A helical minibinder against a Helicobacter protein, variant by variant

We start with a 90-residue minibinder whose three helices all rest against its target, a large polyvalent protein-associated domain-containing protein from Helicobacter. Every structure and outcome here reflects a computed view of the interface, and none comes from an experiment.

The target: MLEYQRKYSANRVKLEVGYEEEDLSGIEVVGKNGMDISLVSEYSKNILRQIAKNSNYKRVVISSTARTPRKQAEIMYNNIITNGLQKQRNTYEQPGQRVLDVYETQKKASKNKDEIIQAMTNKINELGASSVSTHCADFNIVNVVDIPHSSLGKNKEKFKSEAIKLLGKTNVLDENNCYHIVIHQQN

The starting design: SMTPEEMKKEKELVELLNEVVEKIQKLLASPKPTEKELEELLEVFHEFEDRFLKLKAKMKEPSQIMKDMEQNYHHLNNQIIKIMAKIRKQ

The predicted pose of the binder on its target:
């Protein structure tokens, strides 16, 4: 065992804490217009509630979440059926091309829709969800949500700064009139 | 079988985590922690977090120290929330 490993093991953090948890029960986390947010974990919802508490909001509105690899594959498949394979190839960078190659190979092998979508899903997981699309994520690793500026009003910069304090600046982006927030999952 | 590069990065993570812990302990003990002190803590904590996640993603299997650090840094989030609340209530 190396010295730094021994020192870490011997000096294991004494962060047994008698801190009181703040009451977050009065703070709602909802989807815009009733959008389904079941993909957003309770851990992530509590992080969002803490950001809201720190910035004096009673409600967090989510206008968008990232999509799963399966959903991404379904979207790509449906777009091929609707618009043709070449138009889909024109839309995507090189990782997306590898997913479209899987469609083509599976179609030539006379696979059915579900088999093709599953093969494309497996390829997206192999490549990494975010490499195929910035709107695709593995929700076991990260939760990704957009919070509209309009839902936060004139104090939106306070919400942003509290989000950055809690999550770090690389996980909070200001784009498309939303705060794009990345929450790494525990485990 | 960690590579020498992975071991170097793991050592640097342990050093950052120790610095984070020391800063948290100082702020929790302070009767009037300041926003500047909180910002200094957050800088080191998010640097640790970013490097930790990058190393974890590259390893096929995390080392035991990496697993222990992961548990500790989740607890550190709770401590930082407490410090933020203390400063907010001042």
């Amino acid at each position: 065992m190396l010295e730094y490993q021994r020192k870490y093991s011997a000096n294991r953090v004494k962060l047994e804490v008698g801190y009181e948890e703040e009451d977050l029960s009065g703070i709602e986390v909802v989807g815009k217009n009733g959008m389904d947010i079941s993909l957003v974990s309770e851990y992530s919802k509590n992080i969002l509630r803490q950001i809201a508490k720190n910035s004096n909001y009673k409600r967090v509105v989510i206008s968008s979440t990232a999509r799963t690899p399966r959903k991404q594959a379904e979207i790509m498949y449906n777009n091929i059926i609707t618009n043709g394979l070449q138009k889909q190839r024109n839309t995507y960078e090189q990782p997306g091309q590898r997913v479209l190659d899987v469609y083509e190979t599976q179609k030539k092998a006379s696979k059915n829709k579900d088999e093709i979508i599953q093969a494309m899903t497996n390829k997206i997981n192999e490549l990494g969800a975010s490499s195929v699309s910035t709107h695709c994520a593995d929700f076991n690793i990260v939760n990704v949500v957009d919070i509209p500026h309009s839902s936060l009003g004139k104090n939106k910069e306070k919400f942003k700064s509290e989000a950055i304090k809690l999550l770090g600046k690389t996980n909070v982006l200001d784009e498309n009139n939303c705060y794009h927030i990345v929450i790494h999952q525990q485990n | 079988s960690m590579t020498p590069e992975e071991m170097k990065k793991e050592k640097e993570l342990v050093e950052l985590l120790n610095e984070v812990v020391e800063k948290i302990q100082k702020l929790l003990a302070s009767p009037k922690p300041t926003e500047k002190e909180l910002e200094e803590l957050l800088e080191v904590f998010h640097e640790f977090e970013d490097r930790f996640l990058k190393l974890k993603a590259k390893m096929k299997e995390p080392s035991q120290i990496m697993k222990d650090m992961e548990q500790n840094y989740h607890h550190l989030n709770n401590q930082i929330i407490k410090i933020m609340a203390k400063i907010r209530k001042q």

Binder helix 1 lies along target Y4, Y8 and L15, while helix 2 meets the region around target K165 and H184. Helix 3 spans both areas, running from target Y8 past Y19 and L166 to E22 and N54. Each variant is made from the best design so far, the current lead, and compared with it.

We begin with R88H, and predicted binding is far weaker. Near the end of helix 3, R88 forms a salt bridge with target E22 and a hydrogen bond with target N54. Histidine is shorter and mostly uncharged, so it probably cannot do both jobs, and the binder no longer has a reliable placement.

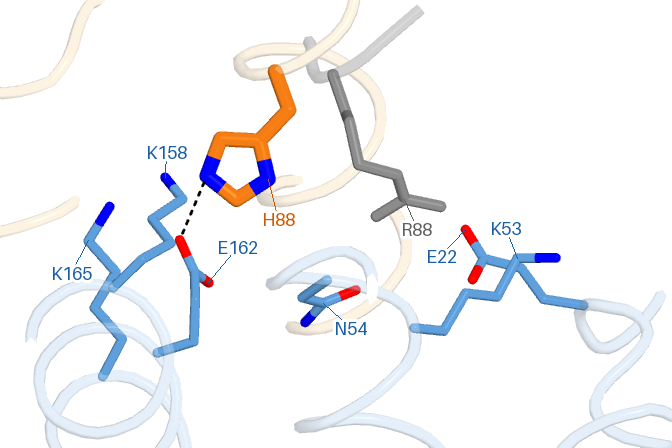
R88H near target E22, K53 and N54, with the old side chain gray, the new one orange and target residues blue. Dashes in these pictures mark polar contacts in a single prediction; only those that persist from model to model count as bonds in the text.

With R88G, the modelled interaction also gets much weaker, and no dependable complex emerges. Glycine removes the side chain that reaches target E22 and N54, and its flexibility may loosen the helix as well.

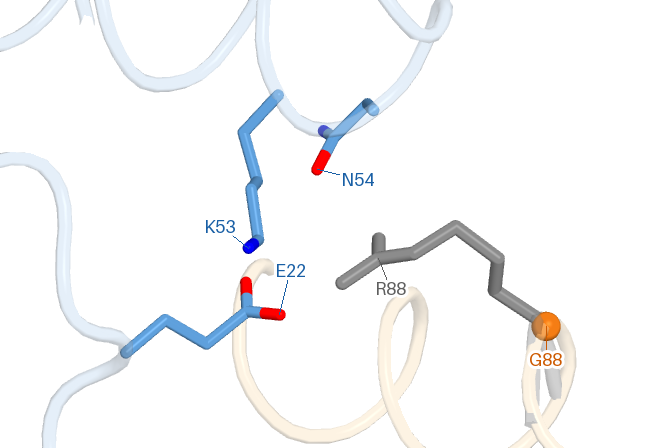
R88G overlaid on the earlier design's pose, with target E22, K53 and N54.

Pairing L76I with R88K is predicted to be strongly deleterious. In the current lead, L76 of helix 3 rests against target L15. Isoleucine changes the shape of that side chain while lysine alters the partner of target E22, so this variant alone cannot tell us why the docking becomes uncertain.

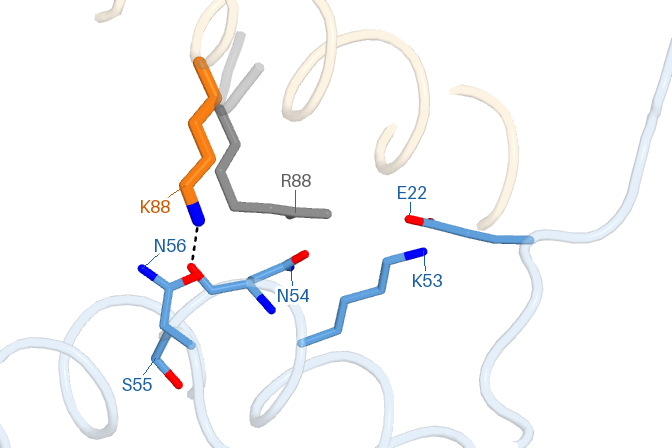
R88K in the double variant, with target E22, K53 and N54.

R88K on its own makes predicted binding far weaker, so the placement is lost even without L76I. Lysine keeps the positive charge, which suggests that charge is insufficient here. Arginine's longer reach and forked tip may be what lets it engage target E22 and N54 together.

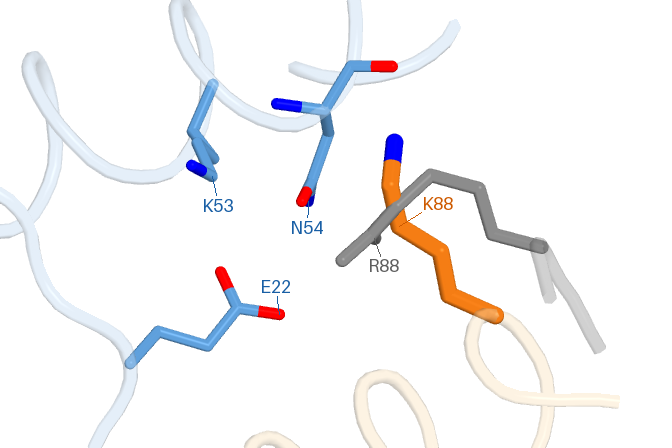
R88K beside target E22, K53 and N54.

On helix 1 we try L17F, and the modelled interaction gets stronger. Leucine touches target Y8, whereas phenylalanine reaches both Y8 and L15, plausibly filling the hydrophobic space between them. Binder N18 gains hydrogen bonds to the target backbone, although E10 lets go of target Y4 and I65 of target Q5. This becomes the current lead.

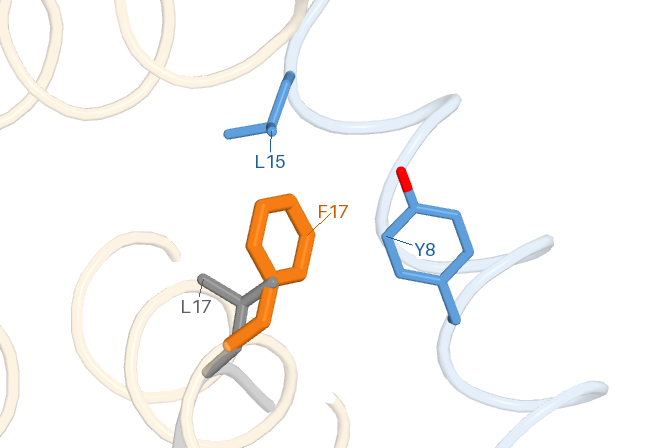
L17F with target Y8 and L15.

D68N is predicted to be highly deleterious. In the current lead, this helix 3 aspartate hydrogen-bonds to target Y8 and forms a salt bridge with target R12. Asparagine is nearly the same size but neutral, so the lost charge is the likely reason the binder finds no convincing position.

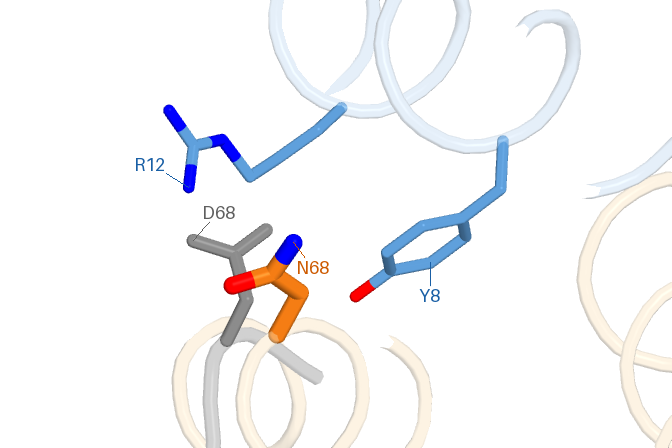
D68N with target Y8 and R12.

Next come H75K and N78K together, and predicted binding is stronger. On helix 3, position 75 stays against target L15, while position 78 loses its hydrogen bond to target Y19 but still lies against it. Binder A85 gains contact with target E22. Extra positive charge may suit this acidic target loop, though neither lysine can be credited separately. Both are carried forward.

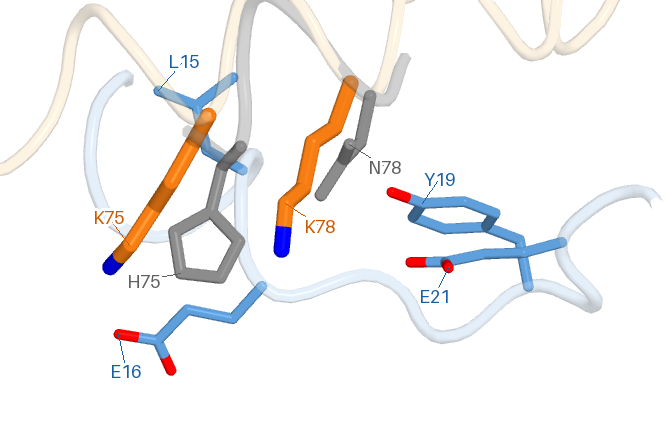
H75K and N78K with target L15, E16, Y19 and E21.

Combining L42K, Q79V and R88L greatly weakens the modelled interaction, leaving the complex poorly defined. L42, on helix 2, lies against target K165, where a lysine could be repelled. Q79, on helix 3, only grazes target L15, V17 and Y19. Losing R88 could be enough, given the earlier variants, but the effects are entangled.

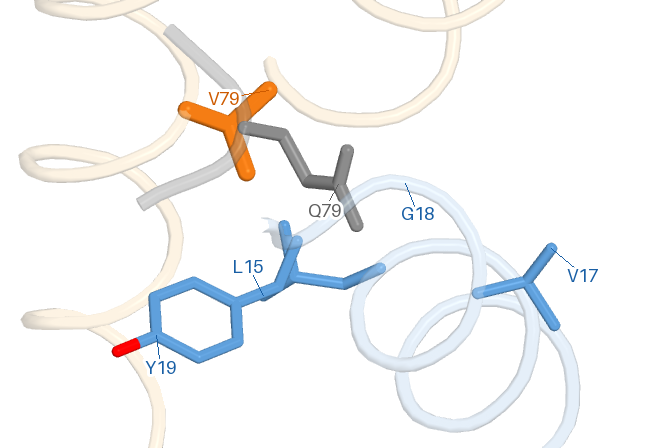
Q79V with target L15, V17, G18 and Y19.

For M84Y, predicted binding is much weaker. The flexible methionine on helix 3 fits against target K165, and with tyrosine the binder cannot be placed with confidence. A rigid, bulky ring may be the wrong shape for that space.

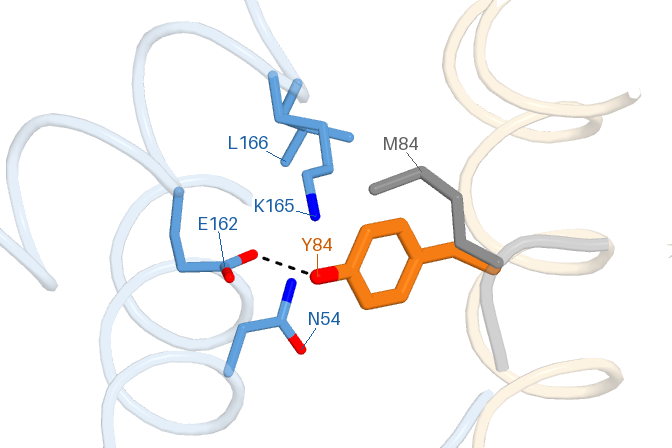
M84Y among target N54, E162, K165 and L166.

The combination of Q25D, L42Q and L53H is predicted to be deleterious. D25 on helix 1 turns a simple contact with target K14 into a salt bridge, Q42 adds a hydrogen bond to the backbone of target K165, and H53 on helix 2 stays against target H184. Elsewhere, N72 loses its hydrogen bond to target Y8. Making two leucines polar may cost more than the new bonds repay, but the contacts do not settle it.

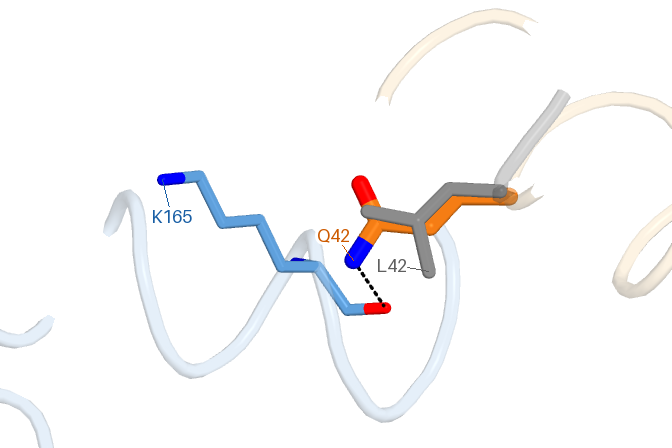
L42Q beside target K165.

With F17R and L42H, the modelled interaction gets far weaker, and no trustworthy arrangement remains. The ring against target Y8 and L15 gives way to a charge near target R12, and the leucine against target K165 becomes polar. Either change could be responsible.

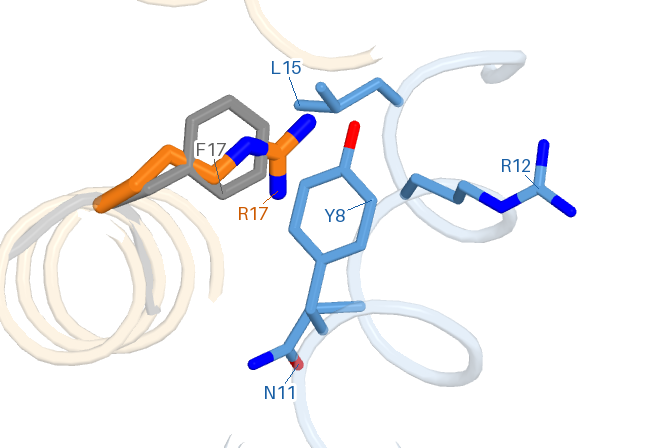
F17R overlaid on the earlier design's pose, with target Y8, N11, R12 and L15.

E35N, L42P and L53Y, all on helix 2, sharply reduce predicted binding. The original residues supply a salt bridge to target K165 and contacts with target K165 and H184. Asparagine removes the charge, proline tends to break helices, and tyrosine adds bulk. With the binder's position unresolved, we cannot divide the blame.

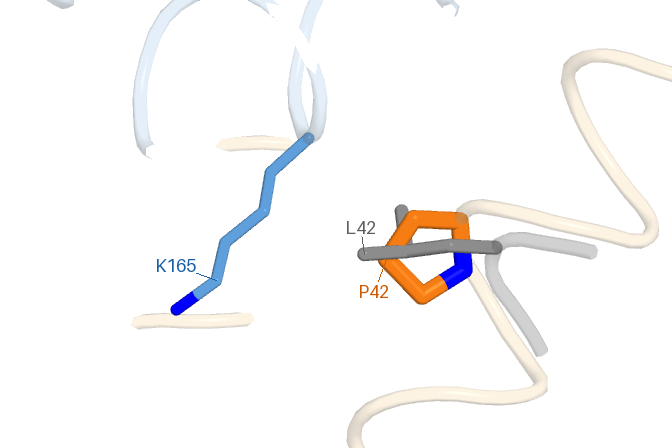
L42P overlaid on the earlier design's pose, with target K165.

Y73R is predicted to be beneficial. The tyrosine on helix 3 has no consistent target partner, and arginine merely brushes target Q185, while binder N18 stops leaning on target Y8. These small shifts do not really explain the gain, but R73 joins the current lead.

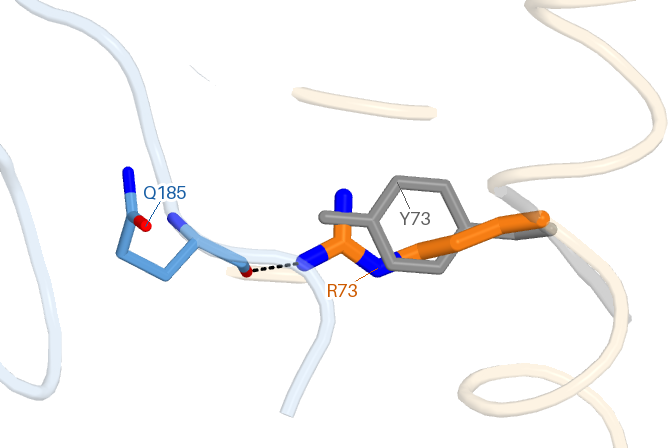
Y73R near target Q185.

Back at position 84, M84S makes the modelled interaction much weaker. Serine keeps no stable contact where methionine meets target K165, and binder N18 settling back against target Y8 does not compensate. Taken with tyrosine, this suggests a site suited to a long, adaptable, nonpolar side chain.

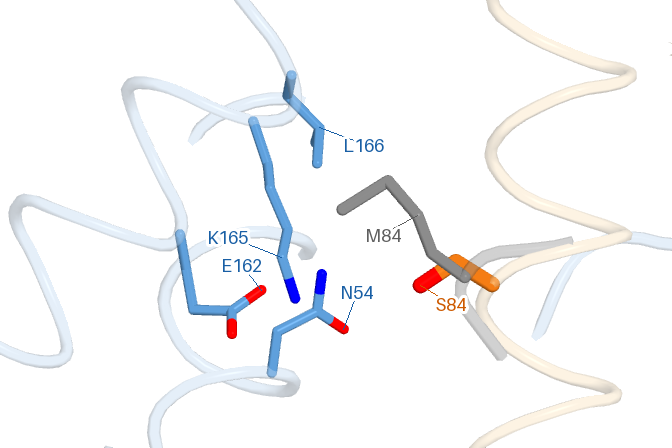
M84S among target N54, E162, K165 and L166.

Now we combine E70V, N72D and N77L on helix 3, and predicted binding gets stronger. V70 rests on target N187, which glutamate hardly reaches. D72 keeps the hydrogen bond to target Y8 and adds a salt bridge with target R12 and contact with target L15. L77 sits against target L166, where asparagine only skims a largely hydrophobic patch. Binder M7 and E10 also engage target Y4, while N18 and V21 give up some contacts. Any of the three mutations could contribute, and all are kept.

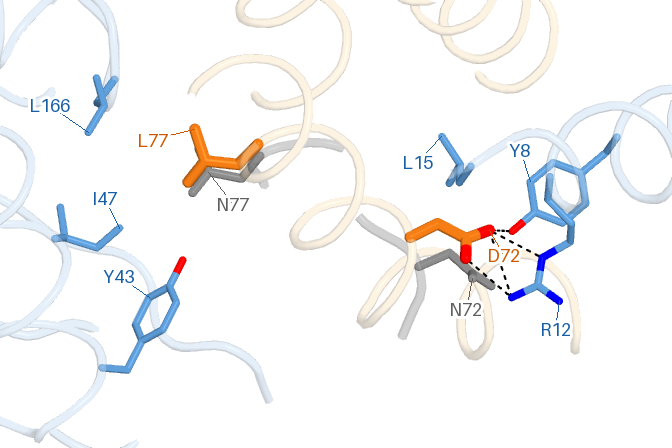
N72D and N77L with target Y8, R12, L15, Y43, I47 and L166.

H74R is predicted to be about neutral. On helix 3, histidine hydrogen-bonds to target Y43 and the backbone of target Q186. Arginine bonds to Q186 but leaves Y43, and binder R73 loses a hydrogen bond it now makes to the backbone of target Q185. Holding on to target Q186 may be sufficient. The current lead keeps H74.

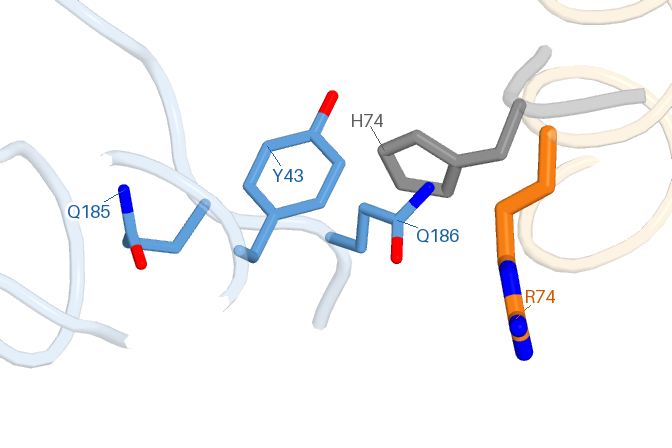
H74R with target Y43, Q185 and Q186.

With I65R, predicted binding is essentially unchanged. Early in helix 3, isoleucine touches target Q5 and Y8, and arginine retains only Y8. On helix 1, M7 and E10 release target Y4 while N18 and V21 gain contacts, a trade that may roughly balance. I65 stays.

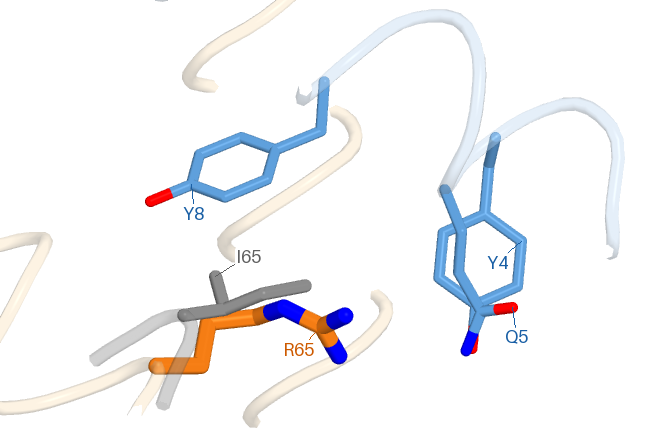
I65R with target Y4, Q5 and Y8.

The best design overall carries L17F, E70V, N72D, Y73R, H75K, N77L and N78K. Its interface is modelled with confidence, and its predicted binding is far stronger than that of the start.

Its sequence: SMTPEEMKKEKELVELFNEVVEKIQKLLASPKPTEKELEELLEVFHEFEDRFLKLKAKMKEPSQIMKDMVQDRHKLLKQIIKIMAKIRKQ

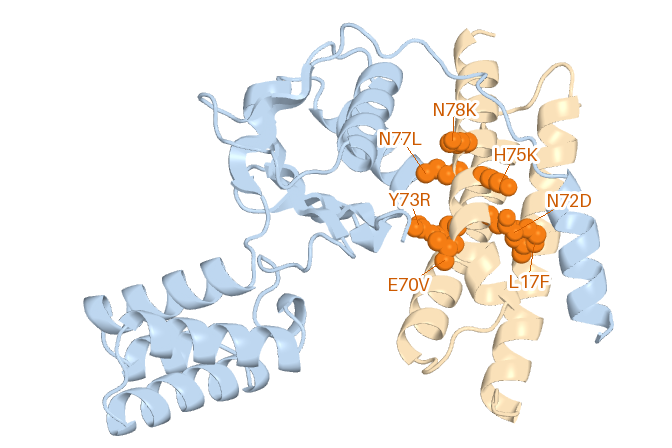
The whole final complex, with the target pale blue, the binder pale orange and side chains that differ from the start as orange spheres.

So what does this target want? Around target Y8, R12 and L15, the predictions favor an aromatic ring at binder position 17 and a negative charge at 68. At the far end of helix 3, they favor methionine at 84 against target K165 and L166, and arginine at 88 joining target E22 and N54. Arginine at 73 helps for less obvious reasons. Lysines at 75 and 78 are supported as a pair, and valine at 70, aspartate at 72 and leucine at 77 as a group. Positions 65 and 74 tolerate arginine without gain.

The predictions argue against replacing binder R88, even with lysine, against neutralizing D68, and against a small polar residue or a bulky ring at 84. They also lean toward keeping binder E35, L42 and L53 facing target K165 and H184, although that evidence comes only from combined mutations.